Student: What is the target, and where is its site?

Tutor: It is Immunity protein 53, or a domain of it. The site spans strands and loops, mixing aromatic, aliphatic and charged side chains.

Student: Here is the target sequence: MTTEFWIEKGWGESVDNATIEDTNVAIEEIIKISKEHGTFWVGHNDKEYVLEIHKDLDLFLIYGENQDKKIQTKFVNWDECRHFLEMYFSKDFLGLKEQIKLKAFSNS

And the starting nanobody, our first template: EVQLVESGGGLVQPGRSLTLSCAASGFIFRRNAMGWYRQAPGKQRELVAAIAFVSIYYADSVKGRFTISRDNAKNSIYLQMNSLRPEDTALYYCAKAFGINLYPLGEEDYDYWGQGTQVTVSS

Structure prediction before any mutation:
């Protein structure tokens, strides 16, 4: 099926027409690779928002008309990462941005 | 079909500025890393600057003088070149990467190239 989402991986091939299940595969892969290039990105064909997810549990939301802005936080485990991804695939970008900012403040 | 069209080159005096533009089509622009390469006569092509969202790379020789930027509404990247020097003289190429990974930064990670725009810096 055609979707609006894509995944880019620092260690492997891209995923076109990505689904939330494809992010579960990406998480299983990133856990097992060496972390030198352990980053993947989840994006949308038409929206500027991109999640950048690191093996060391850093998460960035890239945004802005020219994708030149970012906010970041650190998640505690991959289930929390999946929660952020669920918000992304639901296109709840404002909620996602708000939760990242709130969590970043709590961690400082 | 992927097309990359550079413009903005020219002949300028040392210390002056130029802005290069690259108009892109035929792919999802906001998904790919883009770069500027240059090749001086008799030299190998070298990466000048690259952009993948907020991640930006500059060669040491241009840091502080050149600025890469992206305009998603126009499917374009730019290279603002300030304080130009004779050694900046080269044919400047726009390039599209396979994806958004800036590591490694080799020519083999770029799959489409423009025809280039000439920049000549001389008295």
């Amino acid at each position: 099926m055609t979707t609006e989402f894509w995944i880019e991986k620092g260690w492997g091939e891209s995923v076109d027409n990505a689904t939330i299940e494809d992010t579960n595969v990406a998480i299983e892969e990133i856990i097992k690779i060496s972390k030198e290039h352990g980053t993947f990105w989840v994006g949308h064909n038409d929206k500027e928002y991109v999640l950048e997810i690191h093996k060391d549990l850093d998460l960035f939301l890239i945004y802005g008309e020219n994708q030149d802005k970012k906010i970041q936080t650190k998640f505690v485990n991959w289930d929390e990462c999946r929660h952020f991804l669920e918000m992304y695939f639901s296109k709840d970008f404002l909620g996602l941005k708000e939760q990242i900012k709130l969590k970043a403040f709590s961690n400082s | 079909e992927v097309q990359l069209v550079e413009s903005g080159g020219g002949l300028v005096q040392p210390g002056r500025s130029l802005t290069l533009s690259c108009a892109a089509s035929g792919f999802i622009f906001r998904r790919n890393a883009m770069g500027w390469y240059r090749q001086a006569p008799g030299k190998q092509r070298e990466l000048v600057a690259a952009i993948a969202f907020v991640s930006i790379y500059y060669a040491d020789s241009v840091k502080g003088r050149f600025t890469i930027s992206r305009d998603n509404a126009k499917n374009s990247i730019y290279l603002q070149m300030n304080s130009l020097r004779p050694e900046d003289t080269a044919l400047y190429y726009c390039a599209k990467a396979f994806g958004i990974n800036l590591y490694p930064l080799g020519e083999e990670d770029y799959d489409y190239w423009g025809q280039g725009t000439q920049v000549t810096v001389s008295s």

What kind of evidence do we have?

Tutor: None of these binders has been made or assayed; structures and binding effects alike are computed.

Student: Round one makes the binder replacements Arg30Ser, Gly99Asp and Ile100Met. What happens?

Tutor: They are predicted to weaken binding greatly. In CDR1, Arg30 hydrogen-bonds to the backbone of target Asn45 and Asp46; in CDR3, Ile100 rests against target Glu8 and Trp41. Serine may be too short, and Asp99 may repel that glutamate, but the variant has no reliable pose to check.

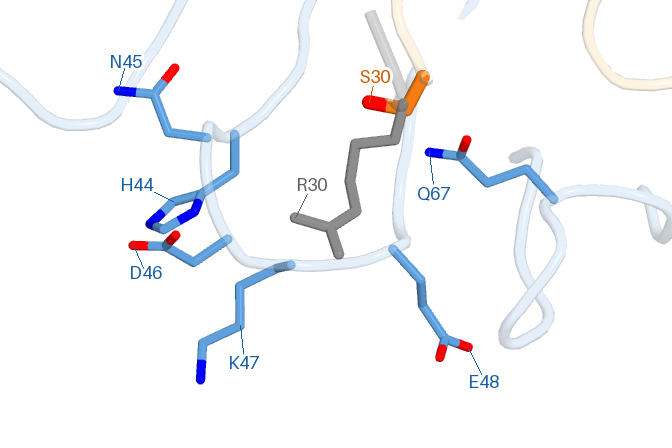
Arg30Ser near target Asn45, Asp46 and Gln67, with the old side chain gray, the new orange and target residues blue. Only one of the repeated predictions is pictured each time, with dashes for its possible hydrogen bonds; a bond that most other predictions lack is treated as absent in the text.

Student: What about Arg30Gln, Val54Gln and Asn101Tyr?

Tutor: This is expected to be a much weaker binder. Val54, in CDR2, lies against target Asp68, Lys69 and Lys70, while Asn101 grazes target Gly10. Larger residues may crowd these spots, though the new placement is uncertain.

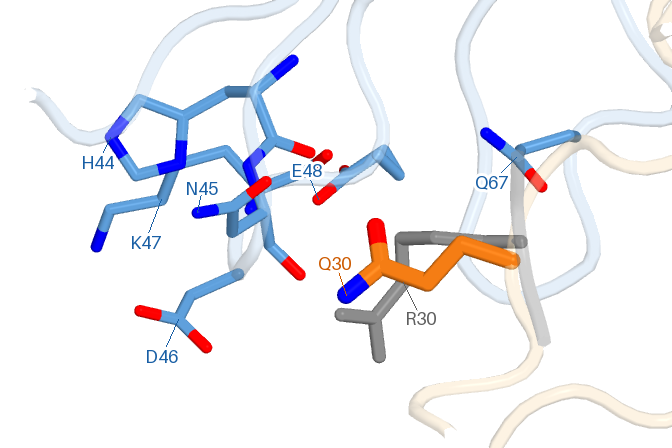
Arg30Gln overlaid on the template's pose, near target Asn45, Asp46 and Gln67.

Student: And Arg31Ser, Phe53Leu and Gly99Tyr?

Tutor: They are expected to hurt badly. Arg31 forms salt bridges with target Glu8 and Asp16 and leans on Trp6. Phe53 nestles among target Trp41, Val50, Ile62 and Gln67. Losing charge and aromatic surface could both matter, but no dependable pose emerges.

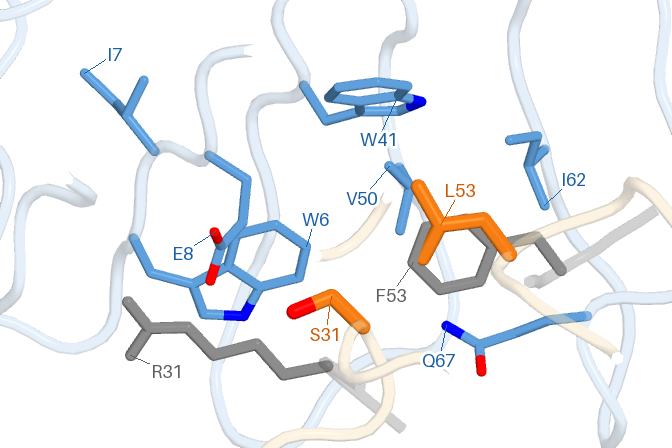
Phe53Leu and Arg31Ser overlaid on the template's pose, near target Trp6, Glu8, Trp41 and Val50.

Student: Round four tries Val54Thr alone.

Tutor: It is predicted to strengthen binding, and joins the template. Threonine has valine's branched shape and keeps the contacts with target Asp68, Lys69 and Lys70, while adding a hydrogen bond to Lys70. A hydroxyl plausibly suits this charged stretch.

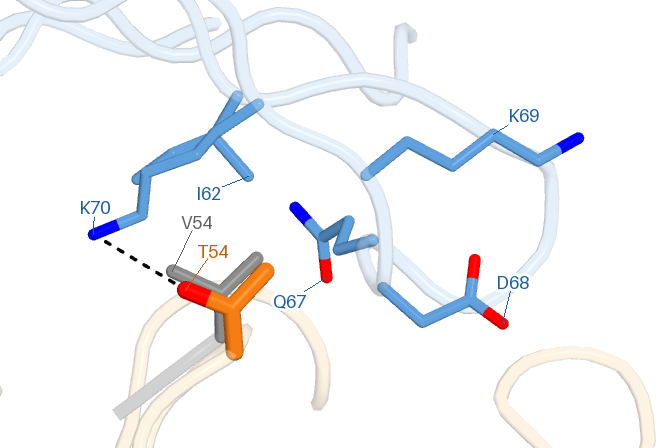
Val54Thr beside target Asp68, Lys69 and Lys70.

Student: How do Arg31Gly and Phe98Gly fare?

Tutor: The variant is predicted to bind far worse, and cannot be placed reliably. Phe98 has no lasting target contact, so losing Arg31's salt bridges is the likelier cause, although two glycines could also loosen the loops.

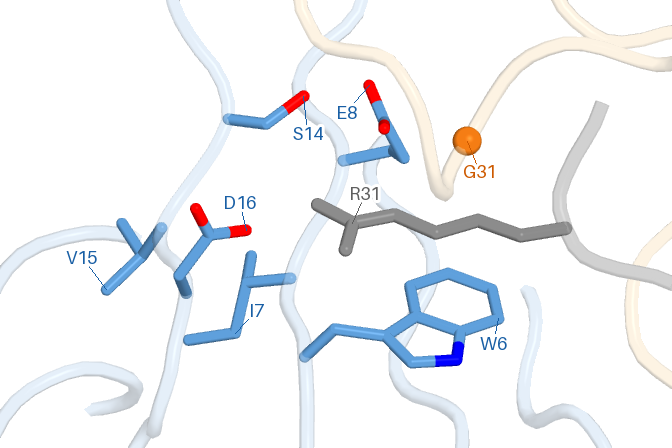
Arg31Gly near target Trp6, Glu8 and Asp16.

Student: What of Gly99Thr with Ile100Leu?

Tutor: The pair is expected to help, and both are kept. In the current template, Ile100 touches only target Trp41; leucine, branching farther out, also reaches Trp6 and Glu8. Thr99 makes no steady contact but might shape the loop, so credit cannot be divided. Meanwhile, Thr54 loses its hydrogen bond, and Asn101 eases off target Trp41.

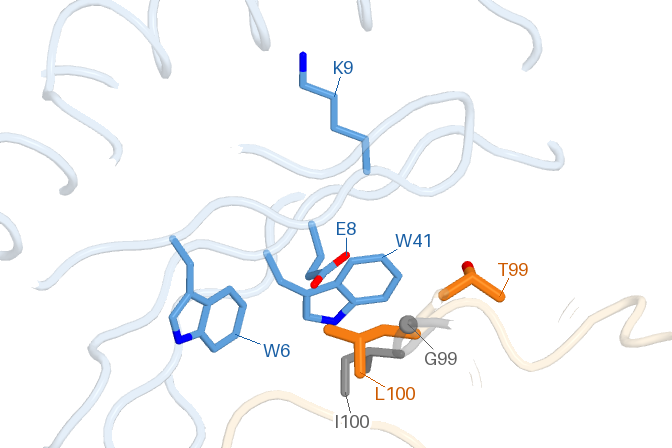
Ile100Leu and Gly99Thr near target Trp6, Glu8 and Trp41.

Student: Round seven combines Arg30Asn, Asn101Ser and Pro104Tyr.

Tutor: This is expected to be a stronger binder, and becomes the template. Asn30 hydrogen-bonds to target Gln67 through its side chain, where arginine uses its backbone. Tyr104 lies against target Lys35 and His37, whereas proline only brushes His37. Binder Tyr103 also gains contact with that histidine, Ile28 leaves target Asn45, and Ser101 stays peripheral. Broader coverage of the target loop may contribute, but no replacement is isolated.

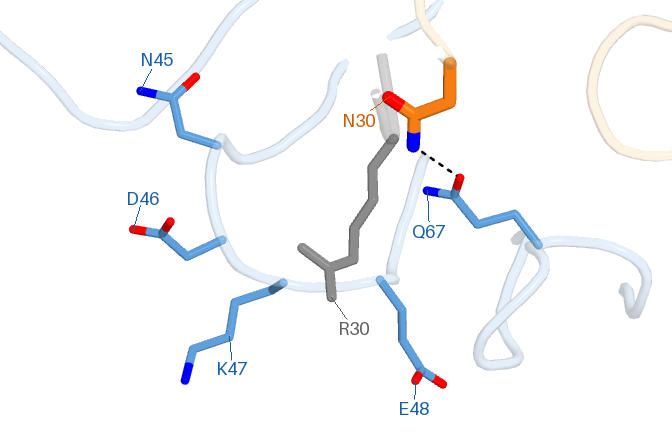
Arg30Asn near target Asn45, Asp46 and Gln67.

Student: What about Phe53Leu with Thr54Val?

Tutor: They are predicted to weaken binding sharply. Leu53 keeps target Val50, Ile62 and Gln67 but misses Trp41, suggesting that the ring's reach matters. Val54 lacks the hydroxyl and trades target Lys69 for Ile62. CDR3 contacts shift too, with Tyr103 leaving target His37.

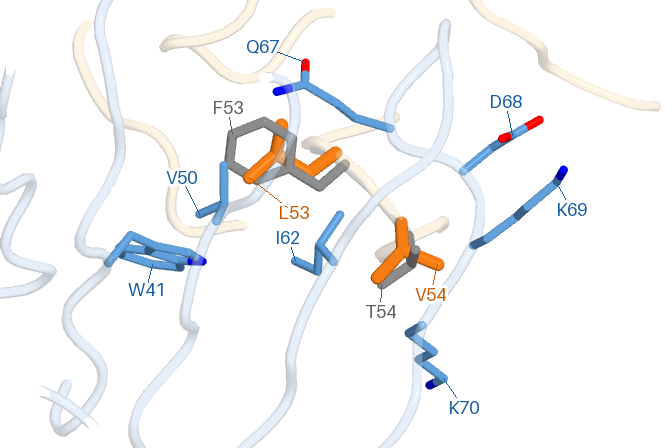
Phe53Leu and Thr54Val near target Trp41, Val50, Ile62 and Lys70.

Student: And Thr54Asn by itself?

Tutor: It is expected to hurt greatly. Asn54 retains target Asp68 and Lys70 but loses Lys69, and binder Tyr104 loses target Lys35. Polarity alone seems insufficient without threonine's shape, though these modest changes hardly explain so large a drop.

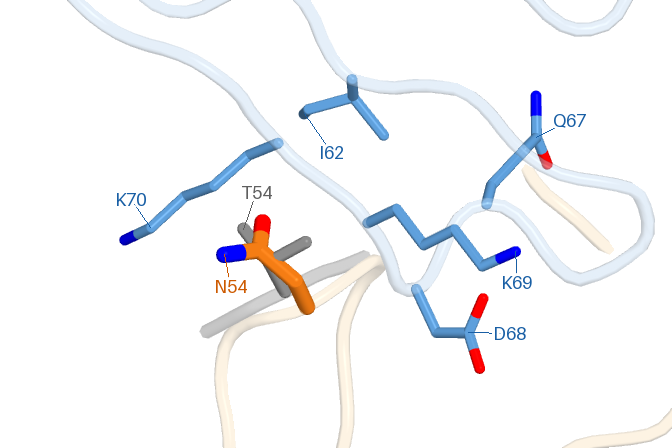
Thr54Asn beside target Asp68, Lys69 and Lys70.

Student: Round ten brings Phe53Lys and Thr99Glu.

Tutor: That design is predicted to bind much worse, with no trustworthy pose. Lysine would put a charge into the largely hydrophobic patch around target Trp41, Val50 and Ile62. Thr99 only skims target Lys9 and Gly10, but glutamate there might be repelled by neighboring Glu8.

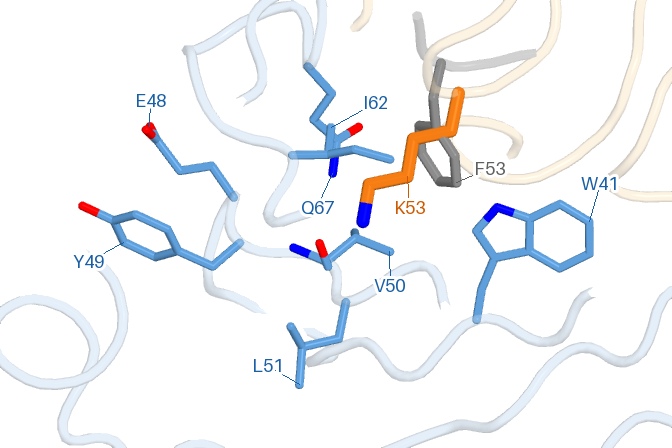
Phe53Lys overlaid on the template's pose, near target Trp41, Val50 and Ile62.

Student: How about Arg31Asn and Tyr104Lys?

Tutor: A far weaker binder is expected, its placement unresolved. Neutral asparagine cannot form the salt bridges to target Glu8 and Asp16, and Lys104 would swap a ring for a positive charge beside target Lys35.

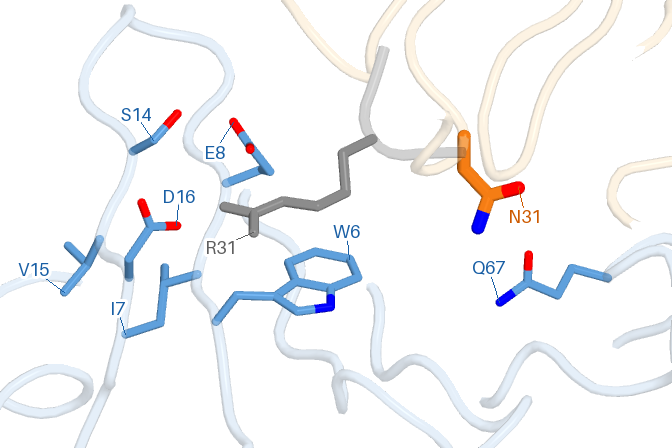
Arg31Asn overlaid on the template's pose, near target Trp6, Glu8 and Asp16.

Student: And Thr54Asn, Leu100Tyr and Tyr104Met?

Tutor: Together they are predicted to weaken binding severely, leaving no credible pose. Tyrosine may crowd Leu100's spot against target Glu8 and Trp41, and methionine removes the ring beside target His37. However, Thr54Asn does badly alone, so neither can be judged separately.

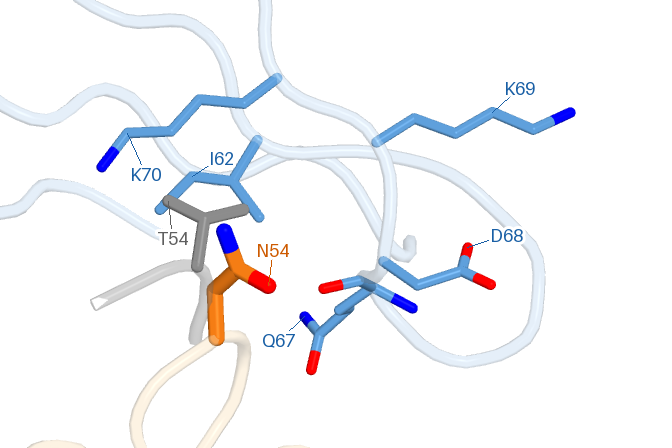
Thr54Asn near target Ile62, Asp68, Lys69 and Lys70.

Student: Round thirteen pairs Thr54Val with Tyr103Phe.

Tutor: This variant is predicted to bind worse. Each replacement removes a hydroxyl. Val54 keeps threonine's neighbors, while Phe103 loses the hydrogen bond and packing with target His37 and meets Glu36 instead. Binder Tyr104 also shifts from target Lys35 to Glu36. Round four already favors threonine, so position 103's share is unclear.

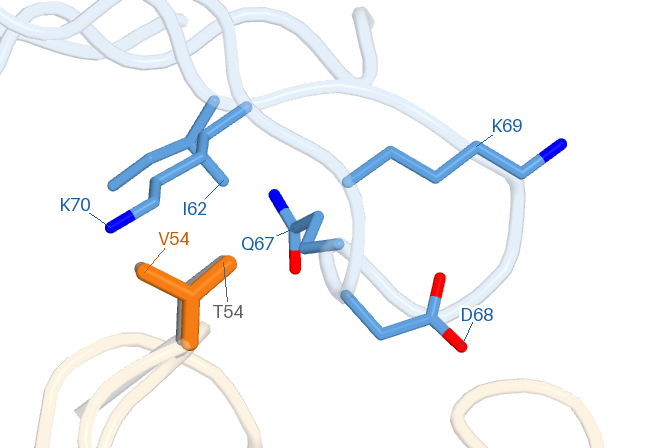
Thr54Val beside target Asp68, Lys69 and Lys70.

Student: What do Ser55Gly and Ser101Tyr do?

Tutor: They are expected to hurt substantially. Ser55 has no stable contact and Ser101 just grazes target Gly10 and Trp41, so lost contacts explain little. A floppier CDR2 or an ill-fitting ring is possible, but the pose is too uncertain to tell.

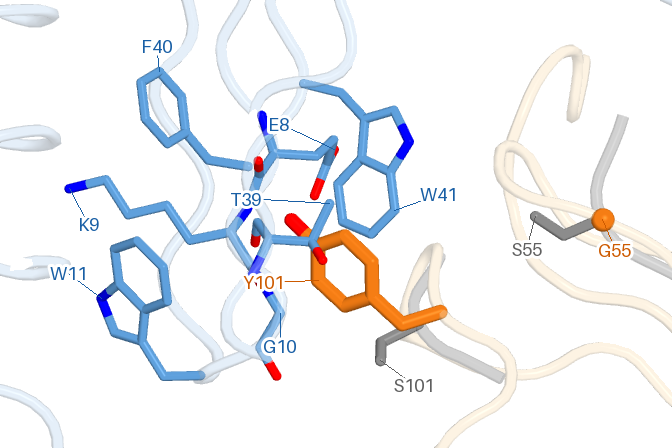
Ser101Tyr and Ser55Gly overlaid on the template's pose, near target Gly10, Thr39 and Trp41.

Student: And Arg31Met with Tyr104Phe?

Tutor: Much weaker binding is predicted, without a settled pose. Phenylalanine preserves the ring that meets target Lys35 and His37. Methionine is long but offers no charge to target Glu8 and Asp16, which again points toward the salt bridges.

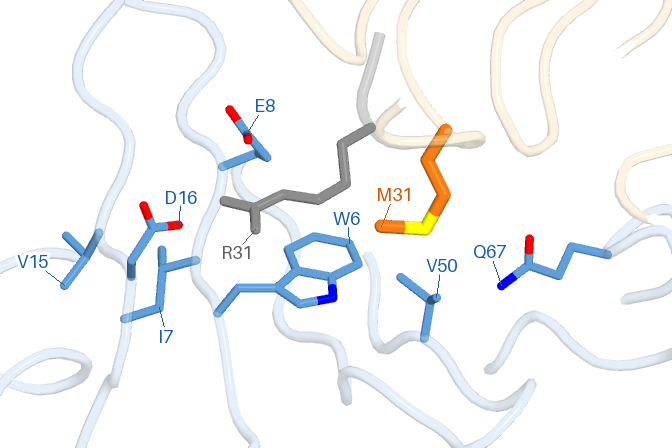
Arg31Met overlaid on the template's pose, near target Trp6, Glu8 and Asp16.

Student: Round sixteen tries Ser55Arg and Ser101Met.

Tutor: Predicted binding is about unchanged, so the template stays. Unlike the serines, both engage: Arg55 forms a salt bridge with target Glu52 and a hydrogen bond to His54, and Met101 rests on target Gly10, His37, Thr39 and Trp41. But Tyr103 loses its packing with target His37, and Tyr104 with target Lys35, perhaps cancelling the gains.

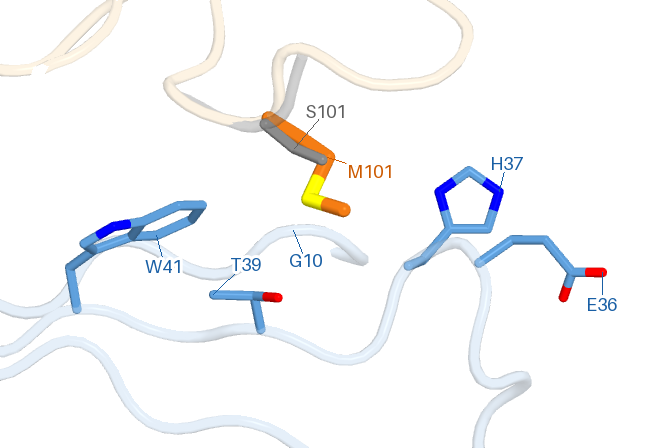
Ser101Met near target Gly10, His37, Thr39 and Trp41.

Student: Which design comes out best?

Tutor: Round seven's, which is predicted to bind far better than the start. It carries Arg30Asn, Val54Thr, Gly99Thr, Ile100Leu, Asn101Ser and Pro104Tyr.

Its sequence is: EVQLVESGGGLVQPGRSLTLSCAASGFIFNRNAMGWYRQAPGKQRELVAAIAFTSIYYADSVKGRFTISRDNAKNSIYLQMNSLRPEDTALYYCAKAFTLSLYYLGEEDYDYWGQGTQVTVSS

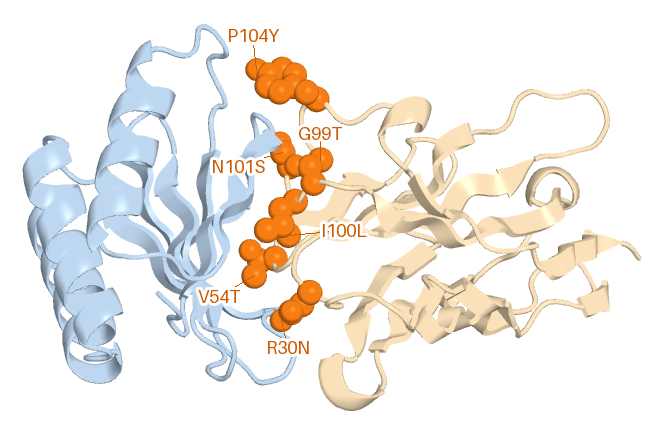
The final complex, with the target pale blue, the binder pale orange and side chains that differ from the start as orange spheres.

Student: So what does this target want from a binder?

Tutor: The predictions favor arginine at 31 for target Glu8 and Asp16, phenylalanine at 53 for the hydrophobic patch around target Trp41, and leucine at 100 against that same tryptophan. At 54, single replacements favor small, branched, polar threonine over valine or asparagine. Around this core, binder Asn30 and framework Arg70 and Asn72 hydrogen-bond to the target's Glu65 to Gln67 loop, while tyrosines at 103 and 104 cover target His37.

Though the evidence comes from combined replacements, the predictions argue against neutralizing 31, shrinking or charging 53, and placing acids at 99 or tyrosine at 101. Extra contacts may bring nothing if they displace existing ones.